User: My target is a putative pre-16S rRNA nuclease from Pseudomonadota: MSLAAVPHLTAGLQTFLAFDFGLQRTGVATGNVLTRTATPQATIAATGDARLKAIELRIREWQPDALVVGIPFHPDGASHENTRRAQKFSRQLRARFGLKVFEVDERYSTTEALAGGAADADAASACIILEQFLRSLP

The starting binder is a nanobody: QVQLVESGGGLVQAGGSLRLSCAASGFTISNLYAAWYRQAPGKEREWVAAINGYGGTTKYADSVKGRFTISRDNAKNTVYLQMNSLKPEDTAVYYCYVQDTGDYWGQGTQVTVSA

Folding the sequences together gives this model.
């Protein structure tokens, strides 16, 4: 889903919690439309329901208006197994928490990832995802 | 199959009220993010109000705060928009939006507010 195609869907939403989904670890970042910057948060090292419970605690802590999930694709746009897993994770968030969930195509963040480098790869990746999303907002 | 159907639109004089309904079929909306949008002729579609799942919070565009109320009736699988103190600038096609496995939109219902 291209965020640039439907900017009015983000109206009224100011604060965000973003995730870089991985099988064993999930990177986390917070951010808002006023600063348009992301702040890294502690990585979630849990899976399955334990991961969702950890996310619930982060949602209570940060009170985000919406969630953001990075979706990896092959460079040509084809789906692969990690694409499907990240999309399933996105659906789990929608069903469990009832918040608006935005999906960010990670192909369009490749330049920032290469240029930025990462000291903590999970948290840095979540920040890159969220900053790509925030840059797309009007 | 998933479907959203809006109803309750029509012609009303300024100062009047309407209640829009968005009935969902093919899925349960009780725990999902839902919203109302509107589009006036020649303008971009704009957000009006939203309600989060699980008895969640509501939010409103500044132009409708205090006049419009979004609500949900889980037993009827329906989201409502109560519109009071209507103004001619509220004239638009109103669309229901729900986020489930994808982004789902209704077909829209026309609201026309005469001076």
């Amino acid at each position: 889903m291209s965020l640039a195609a439907v900017p009015h869907l983000t109206a009224g939403l100011q604060t965000f919690l973003a995730f870089d989904f991985g099988l064993q670890r999930t990177g986390v970042a917070t951010g808002n439309v006023l600063t348009r910057t992301a702040t890294p948060q502690a990585t979630i090292a849990a899976t399955g329901d334990a991961r969702l419970k950890a996310i619930e605690l982060r949602i209570r802590e940060w009170q985000p208006d919406a969630l953001v999930v990075g979706i990896p694709f092959h460079p040509d746009g084809a789906s692969h197994e990690n694409t499907r897993r990240a999309q399933k994770f996105s659906r789990q968030l929608r069903a469990r928490f009832g918040l608006k969930v935005f999906e960010v195509d990670e192909r369009y963040s490749t330049t920032e990832a290469l240029a930025g480098g990462a000291a903590d790869a999970d948290a840095a990746s979540a920040c890159i995802i969220l900053e790509q999303f925030l840059r797309s907002l009007p | 199959q998933v479907q959203l159907v809006e109803s309750g639109g029509g012609l009303v004089q300024a100062g009047g009220s309407l209640r829009l309904s968005c009935a969902a079929s093919g899925f349960t909306i009780s725990n999902l993010y839902a919203a109302w949008y509107r589009q006036a002729p020649g303008k971009e579609r704009e957000w009006v109000a939203a309600i989060n799942g699980y008895g969640g919070t509501t939010k409103y565009a500044d132009s409708v705060k205090g006049r419009f109320t979004i609500s949900r009736d889980n037993a009827k699988n329906t989201v409502y928009l109560q519109m009071n103190s209507l103004k001619p600038e509220d004239t638009a096609v109103y669309y229901c939006y729900v986020q489930d496995t994808g982004d789902y939109w209704g077909q829209g219902t026309q609201v026309t507010v005469s001076a």

How does it sit?

Expert: The structures and affinity changes here are computed, and no measurement confirms them. Numbering is sequential along each chain.

The binder's CDR2 meets target residues A95 to L99, and its K59 forms a salt bridge with target D65. CDR3 lies against target R91, R94, K100 and V101, while CDR1's Y33 touches target L99 and K100. Framework residues Y37, R45, W47 and W105 cover the target's loop from H8 to G12.

User: What does the substitution D100→A do? This CDR3 residue has a backbone hydrogen bond with target R94.

Expert: It is expected to enhance affinity and becomes the incumbent, the best design so far, on which the next trial builds. A100 only grazes R94, and binder Y54 loses its hydrogen bond to target A95 and its contact with R96. These losses don't explain the gain.

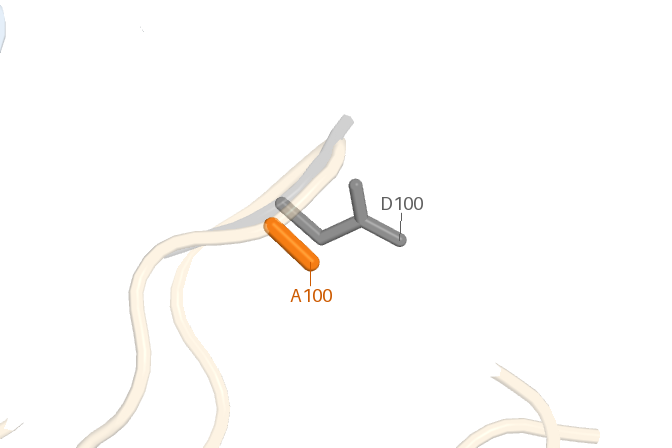
D100→A is shown with the old side chain gray and the new orange; target residues, blue in close-ups, are too distant to appear. Only one of the repeated predictions is pictured each time, with dashes for its possible hydrogen bonds; the text follows the consensus of the predictions, so the two can differ.

User: And Y54→W + T101→D? Y54 now touches target I59 and F97, with a backbone hydrogen bond to F97. T101 has one to target R94.

Expert: The pair is expected to enhance affinity, and both carry forward. W54 rests against F97 and hydrogen-bonds to the target backbone at A95 and R96, while D101 only skims R91 and R94. The larger ring may suit this helix end, but neither substitution can be credited alone.

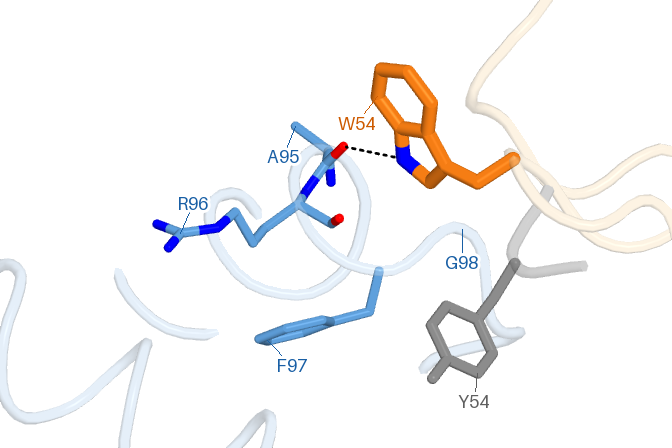
Y54→W is shown beside target A95, R96, F97 and G98.

User: What about Q99→I? This CDR3 glutamine lies against target R94 and K100 and hydrogen-bonds to the backbone of V101.

Expert: A large drop in affinity is predicted, so the incumbent stays. The variant has no reliable placement. Isoleucine cannot make the side-chain hydrogen bond, which may be why.

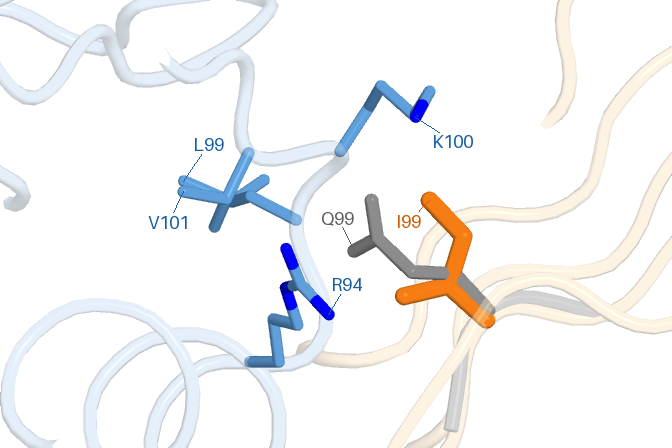
Q99→I is overlaid on the earlier pose, with target R94, L99, K100 and V101.

User: How does A100→Y fare, where alanine only grazes target R94?

Expert: Affinity is expected to stay about the same, and A100 remains. Y100 regains the backbone hydrogen bond with R94, suggesting that this bond adds little.

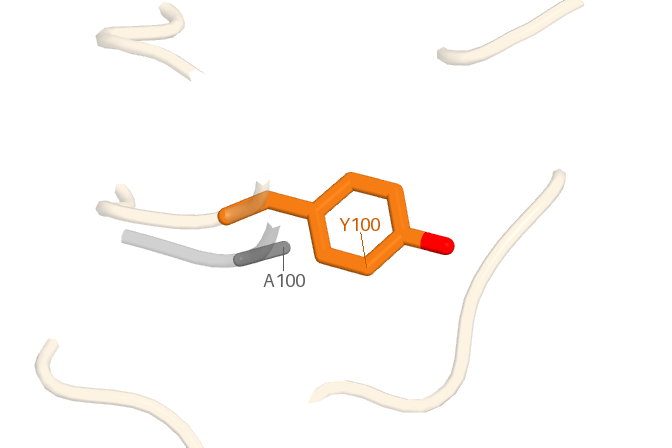
A100→Y is shown with no target residue close enough to draw.

User: What of G53→V in CDR2? The glycine shares a backbone hydrogen bond with target G98.

Expert: It is expected to reduce affinity greatly and is dropped. V53 loses that bond and merely brushes target F97 and G98. Binder W54 gains contact with target E56, I59 and R60 but loses its bond to R96, and binder N52 parts from target L99. A side chain here probably keeps the two backbones apart.

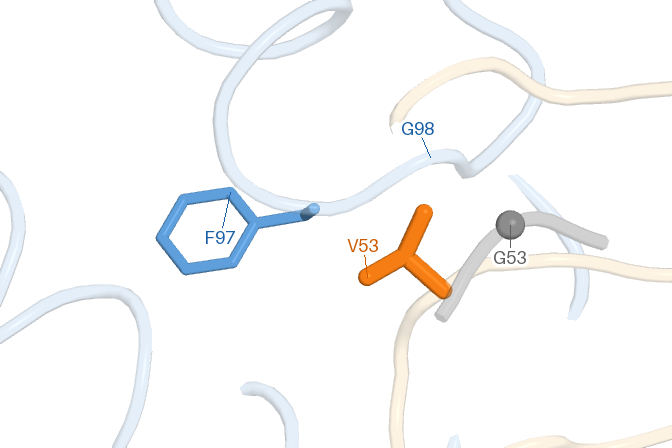
G53→V is shown beside target F97 and G98.

User: And W54→Y + A100→Q? W54 touches target F97 and bonds to the A95 and R96 backbone, while A100 grazes R94.

Expert: Together they are expected to reduce affinity, so the incumbent holds. Y54 keeps the F97 contact without either hydrogen bond, and Q100 makes a backbone bond with R94. This fits a preference for tryptophan at 54, though Q100 may contribute.

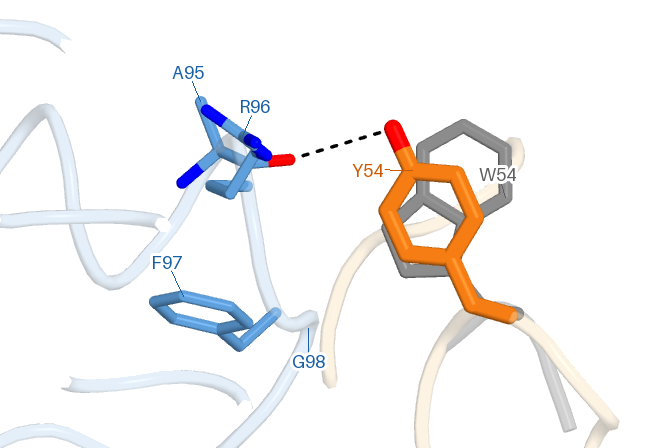
W54→Y is shown beside target A95, R96, F97 and G98.

User: What happens with L32→A + G53→K? CDR1's L32 lightly touches target R94, A95 and G98, and G53 bonds to G98.

Expert: Predicted affinity falls sharply, and neither is kept. No dependable complex emerges. Crowding at 53 would fit the valine result, but the effect of A32 cannot be separated.

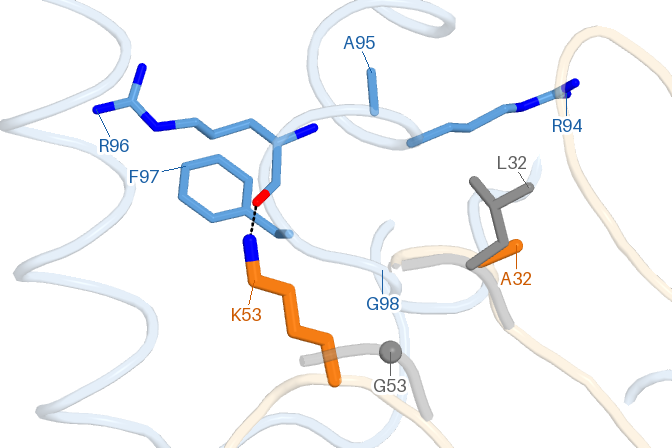
G53→K and L32→A are shown with target residues R94 to G98.

User: How about N31→D? This CDR1 asparagine hydrogen-bonds to the backbone of target A95.

Expert: That is expected to reduce affinity, and N31 stays. D31 loses the bond and only skims target R94, A95 and G98. Binder W54 gains contact with target E56 and R60 but loses its bond to R96. A negative charge may sit poorly near the carbonyl oxygens at a helix end.

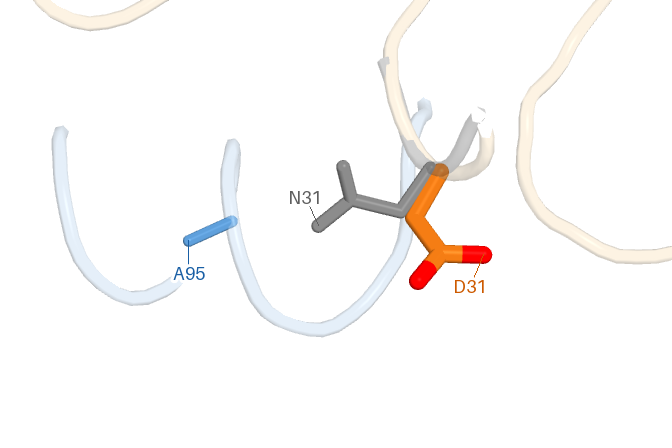
N31→D is shown beside target A95.

User: And N31→G, at that same contact with target A95?

Expert: Little change in affinity is expected, leaving the incumbent in place. G31 also loses the bond, while binder D101 gains a backbone bond with target R94. The asparagine's bond thus seems dispensable, which points to charge as aspartate's problem.

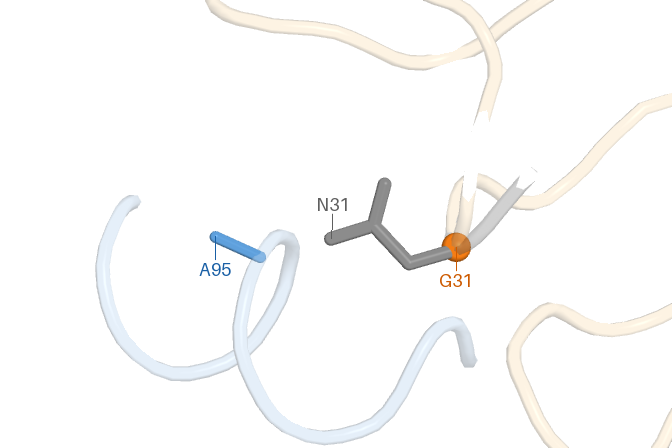
N31→G is shown beside target A95.

User: What about G53→P + G102→N? G53 bonds to target G98, and CDR3's G102 brushes target R94.

Expert: The pair is expected to reduce affinity severely and is discarded. Its position on the target is uncertain. Proline lacks a backbone NH and restricts the loop's shape, which could spoil the G98 pairing, although N102 may also matter.

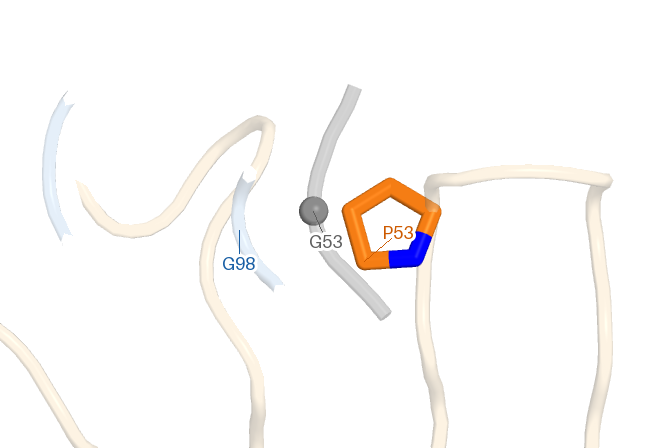
G53→P is shown beside target G98.

User: And N31→D + D103→P? N31 bonds to target A95, and CDR3's D103 now only grazes target K100.

Expert: A steep loss of affinity is predicted, so the incumbent stands. The variant finds no trustworthy pose. D31 alone has a smaller predicted cost, so proline probably adds harm, perhaps by distorting CDR3.

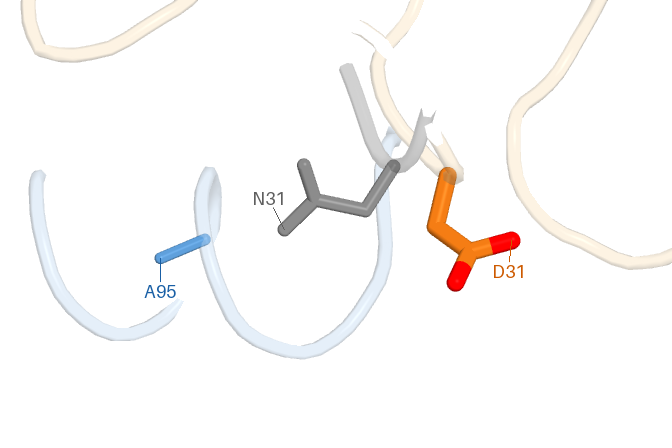
N31→D, from the paired substitution, is shown beside target A95.

User: What does Q99→G do to the residue that touches target R94 and K100 and bonds to V101?

Expert: It is expected to reduce affinity greatly, and glutamine is retained. The binding arrangement is unresolved. Glycine cannot crowd anything, so the glutamine's own contacts likely matter.

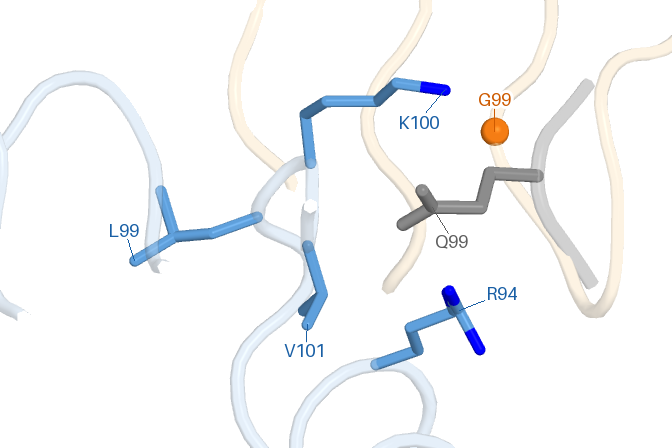
Q99→G is shown with target R94, L99, K100 and V101.

User: How about Y33→S + Q99→L? Y33 lies against target L99 and K100, and Q99 meets R94, K100 and V101.

Expert: Much weaker binding is expected, and both are set aside. No convincing pose appears. Losing the glutamine could suffice, so this says little about Y33.

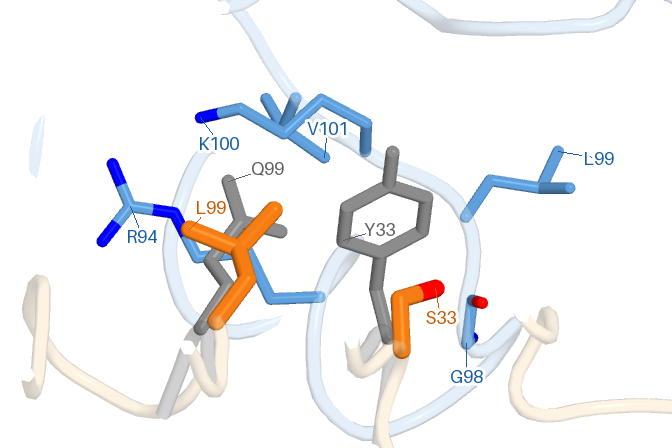
Q99→L and Y33→S are overlaid on the earlier pose, with target R94 and G98 to V101.

User: And G55→R? This CDR2 glycine has no steady contact with the target.

Expert: It is expected to enhance affinity and becomes the incumbent. R55 sits near target R60, a like charge that would ordinarily repel it. Binder W54 gains contact with target E56, I59 and R60 while losing its bond to R96, and binder R45 leaves target H8. The tryptophan's new seating may help, but similar contacts accompany G53→V and N31→D, so they don't fully explain the gain.

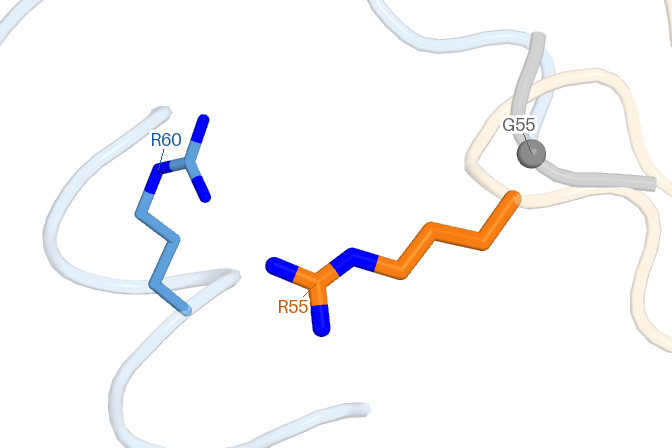
G55→R is shown beside target R60.

User: What about Q99→K? Q99 now touches target R94, K100 and V101, hydrogen-bonding to K100 and to the backbone of L99 and V101.

Expert: This is expected to reduce affinity sharply, so the incumbent remains. The variant cannot be placed with confidence. Lysine lacks the amide's ability to both donate and accept hydrogen bonds, and probably suffers repulsion from R94 and K100.

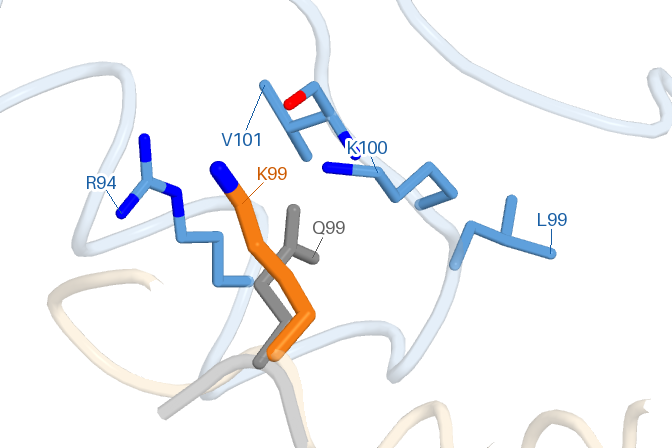
Q99→K is overlaid on the earlier pose, with target R94, L99, K100 and V101.

User: And K59→Y + D103→Q? Binder K59 forms a salt bridge with target D65 and bonds to the G12 backbone, while D103 grazes target K100.

Expert: Predicted affinity drops greatly, and neither carries forward. No reliable pose results. Losing the salt bridge is a plausible cause, though the trial doesn't isolate it.

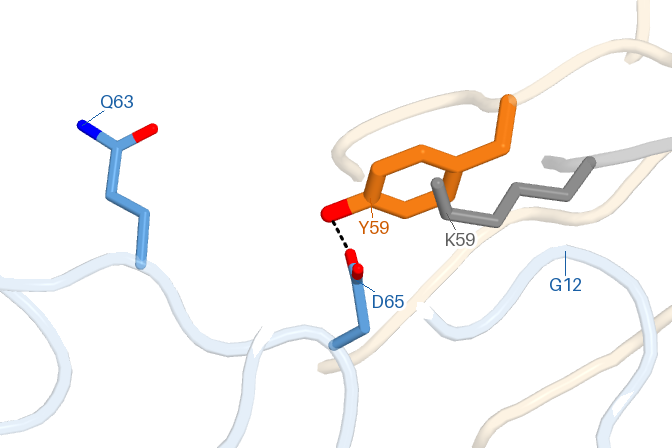
K59→Y is shown with target G12, Q63 and D65.

User: Which design is best overall?

Expert: It carries Y54→W + G55→R + D100→A + T101→D: QVQLVESGGGLVQAGGSLRLSCAASGFTISNLYAAWYRQAPGKEREWVAAINGWRGTTKYADSVKGRFTISRDNAKNTVYLQMNSLKPEDTAVYYCYVQADGDYWGQGTQVTVSA

Its modelled interface is confident, and its predicted affinity is far higher than the starting design's.

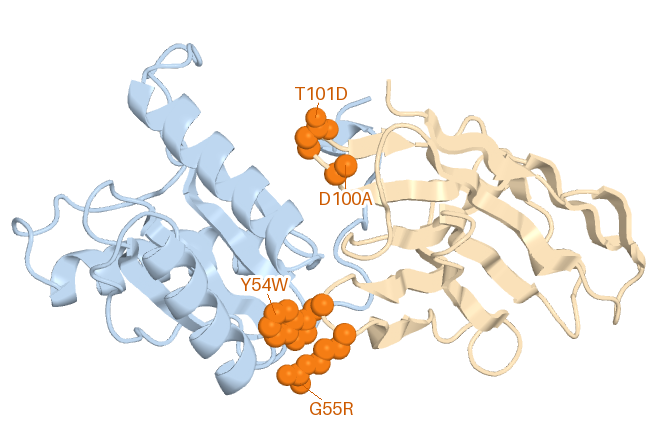
The final complex shows the target in pale blue and the binder in pale orange, with changed side chains as orange spheres.

User: What does this target want from a binder?

Expert: The predictions favor close pairing with the target's stretch from F97 to V101. That means glycine at binder 53 against target G98, and glutamine at binder 99 to hydrogen-bond with target L99, K100 and V101. They also favor tryptophan at 54, against target E56, I59, R60, F97 and L99, arginine over glycine at 55, and alanine or tyrosine over aspartate at 100.

Binder K59 appears worth keeping opposite target D65. Binder aromatics Y33 and Y97 flank target K100, while Y37, W47 and W105 cover target L9, A11 and G12, though none is tested alone.

The predictions disfavor a side chain at binder 53, replacing glutamine 99, aspartate at 31 and, less certainly, proline at 103.